# Substitutions in a nanobody directed at a bacterial DUF721 domain-containing protein

Target, a bacterial DUF721 domain-containing protein: MMQHIGGPLKKFLKSAGLEKGIAQQNAMETWSDVVGKNVSNNTEPIGVEHGILTVKTETPAWRQELQFQKKQIIETLNKKLNKKVIKDIRFI

Starting nanobody, numbered sequentially: QLQLVESGGGLVQAGGSMRLSCAASRNIGVYIVGWHRQAPGKQRELVAKIEDGSTYYADSVKGRFTISRDNTKNTVYLQMNSLKVEDTAVYYCAADLSGGKFPYWGQGTQVTVSS

All structures and changes in binding described here are computed predictions, not measurements.

## 1. L97H

The CDR3 substitution L97H comes out behind the starting design in the prediction. The binder's Leu97 rests against target Gln69, whereas the histidine variant cannot be placed reliably on the target. A polar ring may be a poor replacement for a hydrocarbon side chain here.

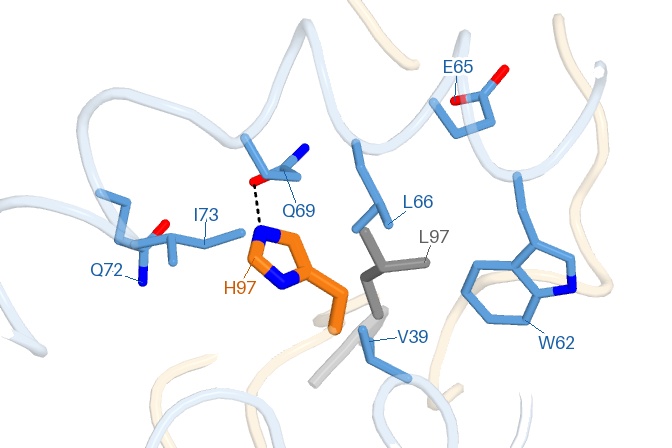
L97H beside target Trp62, Leu66 and Gln69, with the old side chain gray, the new one orange and target residues blue. Here and below, any dashes link polar atoms that lie close in one sampled model; a bond that most other predictions lack is treated as absent in the text.

## 2. L97F, G99L, P103G

Together, L97F, G99L and P103G leave predicted affinity about unchanged and are not kept. Phe97 reaches beyond target Gln69 to Val39, Trp62, Glu65 and Leu66, a largely nonpolar patch suited to its ring. Leu99 only grazes the target, and position 103 makes no steady contact either way. The broader packing may be offset in CDR1, where Val30 loses its contact with target Ala61 and its backbone hydrogen bond to target Asn38, from which Ile32 also withdraws.

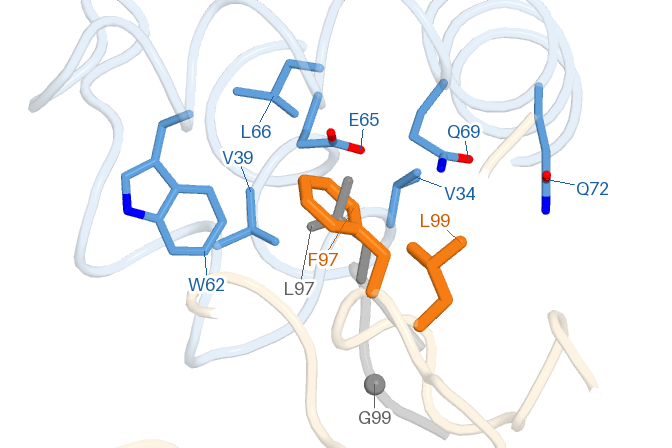
L97F and G99L with target Val34, Val39, Trp62 and Gln69.

## 3. V30I, I32T, L97D, S98D

The predicted effect of V30I, I32T, L97D and S98D is negative, and no reliable binding mode emerges. In the running best, Val30 lies against target Ala61, Trp62 and Glu65, Ile32 against target Asn38, and Ser98 against target Val35. A charge at position 97, facing the nonpolar patch, is plausibly costly, but the four effects cannot be separated.

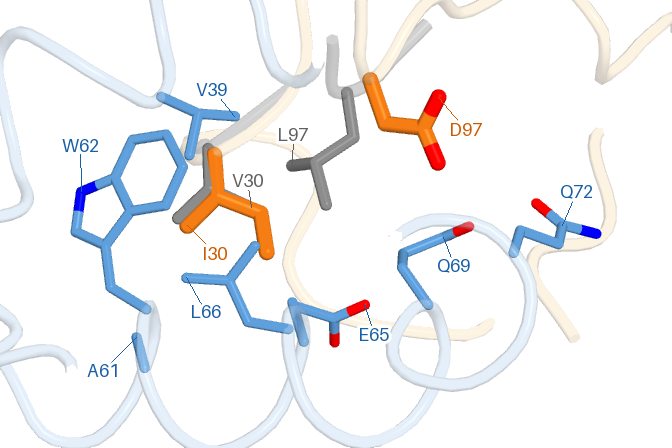
L97D and V30I, superimposed on the earlier pose, near target Ala61, Trp62, Glu65 and Gln69.

## 4. E51S, Y56S, L97F, S98D

A variant with E51S, Y56S, L97F and S98D ties with the running best in silico and is not carried forward. Phe97 again covers the patch around target Trp62, with a backbone hydrogen bond to target Asn38. Meanwhile, Ser51 gives up the glutamate's contact with Asn38, and Asp98 only brushes target Val35, so gains and losses may cancel. Position 56 stays outside the interface.

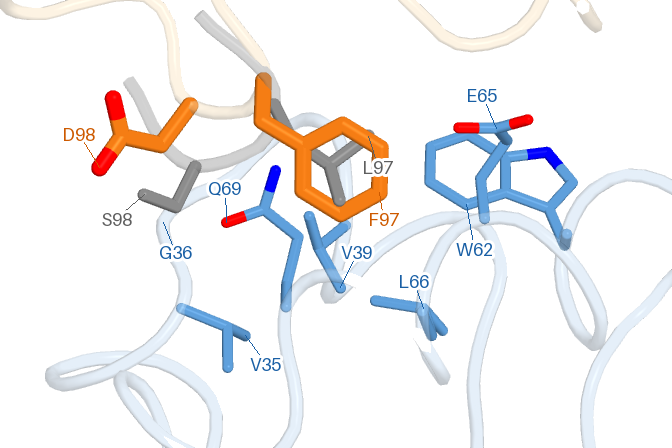
L97F and S98D with target Val35, Val39, Trp62 and Gln69.

## 5. R26T, Y31F, L97I, S98D

Combining R26T, Y31F, L97I and S98D is predicted to destabilize the complex. In the running best, two CDR1 residues converge on target Glu65: Arg26 forms a salt bridge and Tyr31 a hydrogen bond. Threonine lacks the charge and phenylalanine the hydroxyl, which may explain the loss, although the variant's own contacts are too uncertain to read.

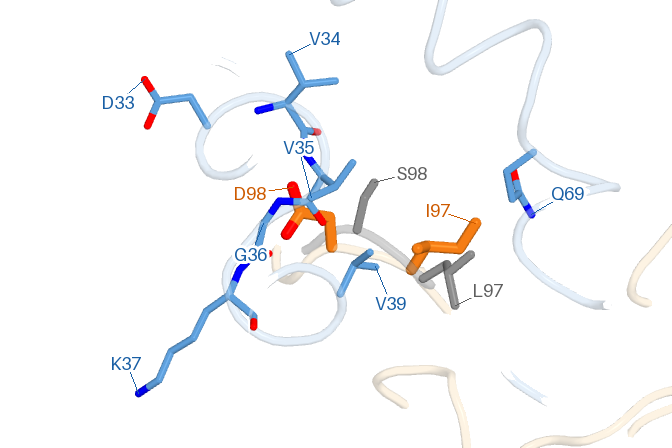
L97I and S98D, superimposed on the earlier pose, near target Val35, Val39 and Gln69.

## 6. R26K, N27S, Y31K, S98P

With R26K, N27S, Y31K and S98P, predicted affinity decreases and the binder's placement becomes uncertain. Lys26 keeps the charge that pairs with target Glu65 but lacks arginine's flat guanidinium group. Lys31 removes a ring that lay against that glutamate, and Pro98 constrains the backbone near target Val35. Any of these could contribute, while Asn27 had little contact to lose.

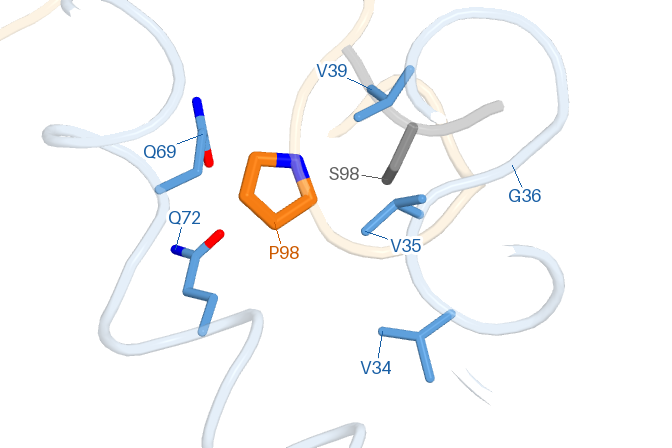
S98P, superimposed on the earlier pose, near target Val34, Val35 and Gly36.

## 7. R26N

On its own, R26N underperforms in silico. Arg26 both pairs with target Glu65 and leans on target Phe68, and the asparagine variant finds no dependable pose. A short, neutral side chain probably fills neither role.

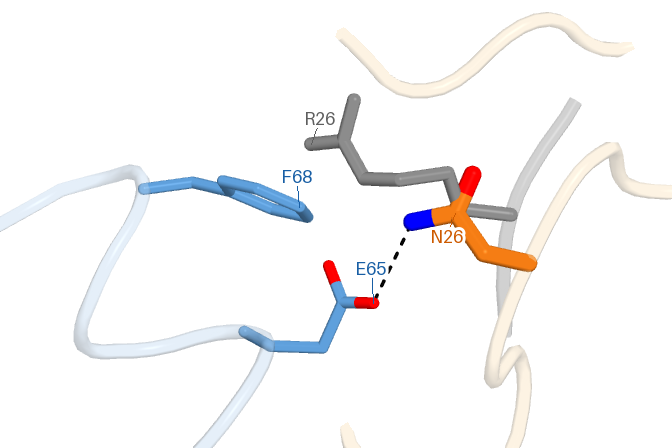
R26N with target Glu65 and Phe68.

## 8. V30M

V30M has an essentially neutral predicted effect, so the starting design remains the running best. Met30 preserves valine's packing against target Ala61, Trp62 and Glu65 and the backbone hydrogen bond to target Asn38, although the binder's Tyr104 loses its hydrogen bond to target Gln69. The site appears to accept a longer nonpolar side chain without rewarding it.

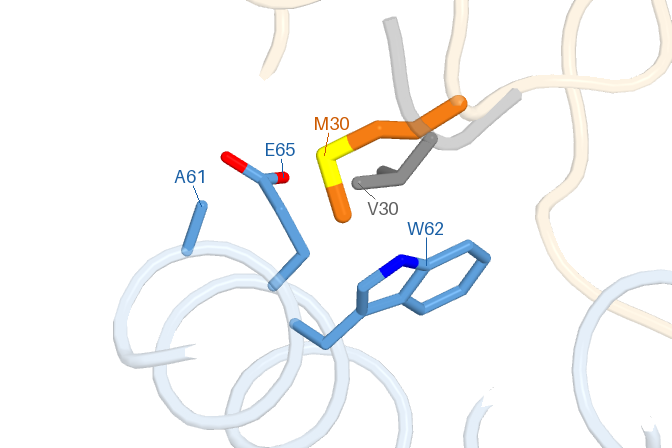
V30M with target Ala61, Trp62 and Glu65.

## 9. Y31G, L97K, S98R, G99A

The set Y31G, L97K, S98R and G99A falls behind in the prediction, with no well-defined complex. Glycine removes the side chain that engages target Glu65, while Lys97 and Arg98 bring positive charges toward a surface that includes target Val35 and Val39. Either the missing tyrosine or the cost of burying charge could be responsible.

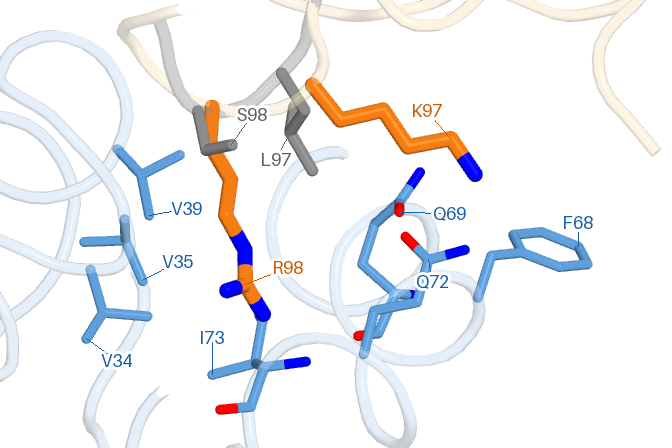
L97K and S98R, superimposed on the earlier pose, near target Val35, Val39 and Gln69.

## 10. R26A, Y31S, I32L, D52T

Predicted affinity decreases for R26A, Y31S, I32L and D52T, and the new contacts cannot be assigned. Both polar partners of target Glu65 are shortened, a likely cause given R26N. The binder's Ile32 touches target Asn38 and Asp52 skims it, so their replacement may also matter.

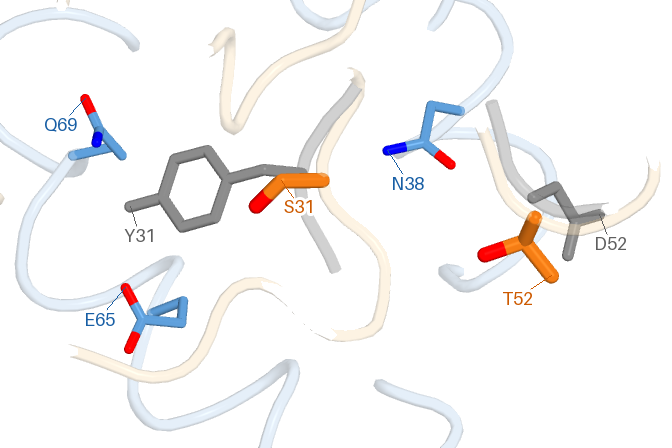
Y31S and D52T, superimposed on the earlier pose, near target Asn38, Glu65 and Gln69.

## 11. R26I, Y31F, S98R, G99I

The variant carrying R26I, Y31F, S98R and G99I underperforms the starting design in silico and has no trustworthy pose. Ile26 and Phe31 offer neither charge nor a side-chain hydrogen bond to target Glu65, which suggests that nonpolar bulk cannot replace those interactions. Larger residues at 98 and 99 might also crowd target Val35.

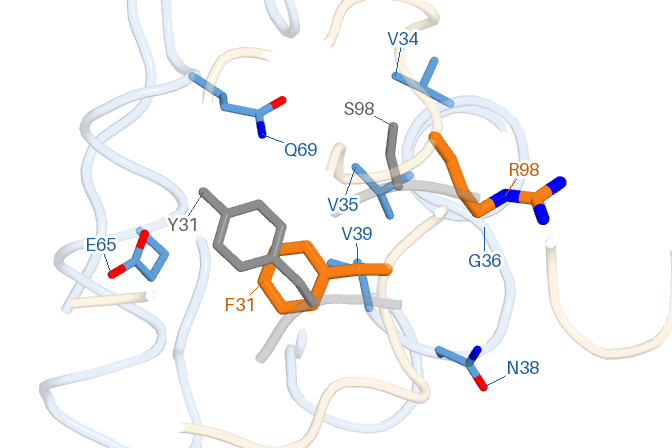
S98R and Y31F with target Val35, Asn38 and Glu65.

## 12. G99L

G99L alone is predicted to stabilize the complex, and this variant becomes the running best. Where Gly99 grazed target Val35, leucine lightly touches target Val34, Val35 and Gly36, and the binder's Asn27 settles against target Ala61. Leucine suits these nonpolar neighbors and may stiffen CDR3, but such light contacts explain the gain only partly.

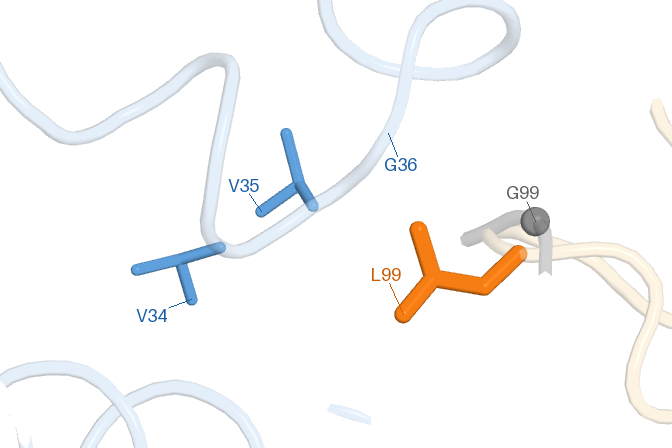
G99L with target Val34, Val35 and Gly36.

## 13. L97Y

The predicted effect of L97Y is strongly negative. In the running best, Leu97 sits among target Trp62, Glu65, Leu66 and Gln69, with a backbone hydrogen bond to target Asn38. With tyrosine, the binder has no reliable placement. Since phenylalanine was tolerated in variants 2 and 4, burying the added hydroxyl may be the problem, although those variants also differ elsewhere.

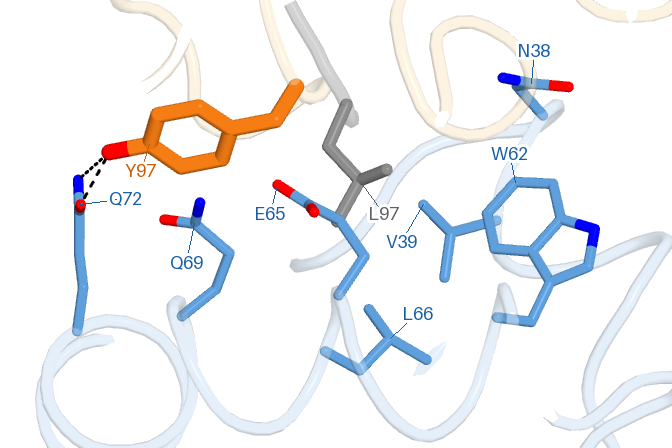
L97Y with target Asn38, Trp62, Leu66 and Gln69.

## 14. Y56S, G100F, F102N, P103V

The combination Y56S, G100F, F102N and P103V comes out far ahead in the prediction, and all four substitutions enter the running best. None of the replaced residues contacted the target steadily. Phe100 now covers target Val34, Gln72, Ile73 and Thr76, a helical surface with nonpolar groups suited to a ring, and Asn102 hydrogen-bonds to the same Gln72. Ser56 and Val103 make no steady contact.

Elsewhere, Leu99 packs against target Val35 and Val39, and Tyr31 gains a hydrogen bond to target Gln69. Arg26 loses its packing against target Glu65 but keeps the salt bridge, and Asn27 releases target Ala61 and Gln64. The enlarged CDR3 interface probably drives the gain, though no single substitution can be credited.

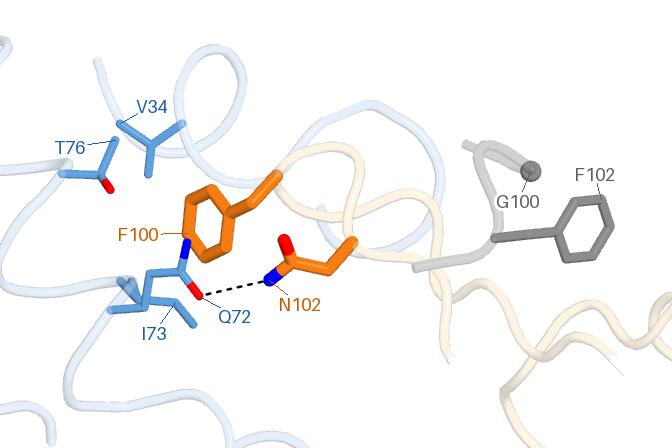
G100F and F102N, with the old binder superimposed on the new pose, near target Val34, Gln72, Ile73 and Thr76.

## 15. R26Y, F100S, N102S

Introducing R26Y, F100S and N102S sharply decreases predicted affinity and leaves the pose unresolved. The binder loses the charge that pairs with target Glu65, the ring that covers target Val34 and Ile73, and the amide at target Gln72. Each loss could plausibly contribute.

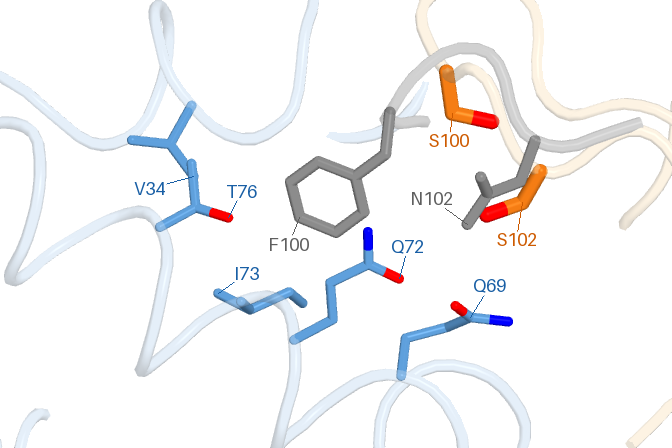
F100S and N102S, superimposed on the earlier pose, near target Val34, Gln72 and Ile73.

## 16. G29S, I32V, E51G

With G29S, I32V and E51G, the variant outperforms the running best in silico and replaces it. Ser29 gains a faint contact with target Ala61, Gly51 drops one with target Asn38, and position 32 has no steady contact before or after. The binder's Tyr104 regains its hydrogen bond to target Gln69. The substituted residues' own contacts do not explain the improvement, which may be indirect.

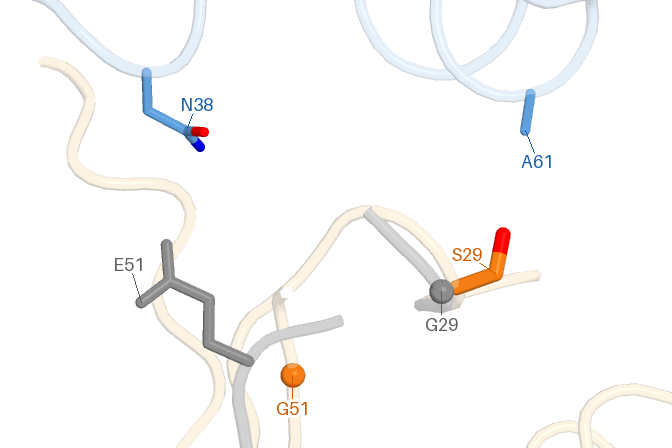
G29S and E51G with target Asn38 and Ala61.

## 17. R26L

R26L is predicted to destabilize the complex severely. Leu26 scarcely reaches target Glu65, forfeiting both the salt bridge and the contact with target Phe68. Hydrogen bonds from Tyr31 to target Gln69 and from Asn102 to target Gln72 also disappear. Leu99 trades target Val39 for Ile73, and Val30 regains its backbone bond to target Asn38, but these shifts do not compensate. Together with R26N, this points to a need for arginine's charge and reach.

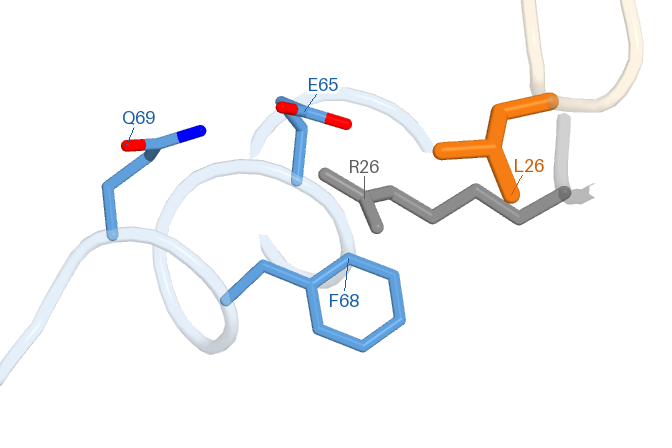
R26L with target Glu65, Phe68 and Gln69.

## 18. L97F, L99G, F100G, V103S

The variant with L97F, L99G, F100G and V103S lands far behind in the prediction. Phe97 spreads over the patch around target Trp62, and the binder's Val30 and Val32 pick up contacts with target Asn38, while position 97 loses its backbone bond there. The two glycines surrender packing against target Val34, Val35, Gln72, Ile73 and Thr76 and may loosen the loop, which probably outweighs those gains. Position 103 remains outside the interface.

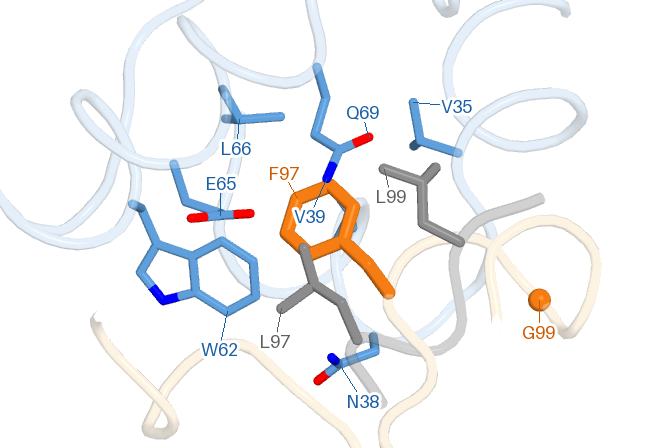
L97F and L99G with target Val35, Val39, Trp62 and Gln69.

## The best design and what the target favors

Variant 16 is the overall best, far ahead of the starting nanobody in the prediction. It carries G29S, I32V, E51G, Y56S, G99L, G100F, F102N and P103V.

Final sequence: QLQLVESGGGLVQAGGSMRLSCAASRNISVYVVGWHRQAPGKQRELVAKIGDGSTSYADSVKGRFTISRDNTKNTVYLQMNSLKVEDTAVYYCAADLSLFKNVYWGQGTQVTVSS

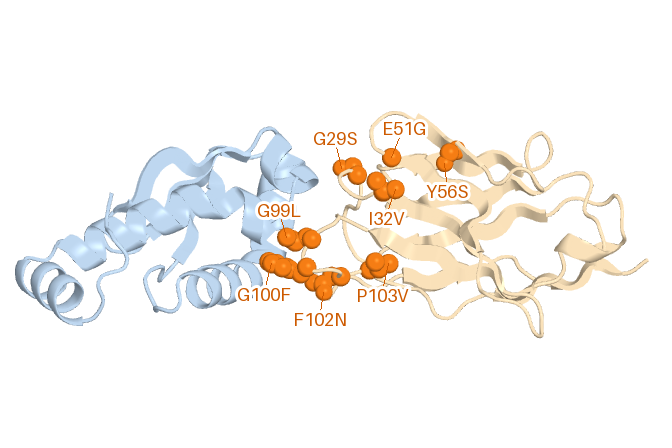
The final complex, with the target pale blue, the binder pale orange and side chains that differ from the start as orange spheres.

In the binder's CDR1, the predictions favor arginine at 26, paired with target Glu65 and resting on target Phe68. Tyr31 adds hydrogen bonds to target Glu65 and Gln69, although it is never varied alone. Position 30 accepts valine or methionine against target Ala61 and Trp62.

In CDR3, they favor nonpolar side chains across the target's helices: Leu97 on target Trp62, Leu99 on target Val35 and Val39, and Phe100 on target Val34, Ile73 and Thr76. The polar Asn102 and Tyr104 complete the interface with hydrogen bonds to target Gln72 and Gln69, respectively. The predictions disfavor replacing Arg26, placing polar or charged side chains at 97, and stripping positions 99 and 100 back to glycine.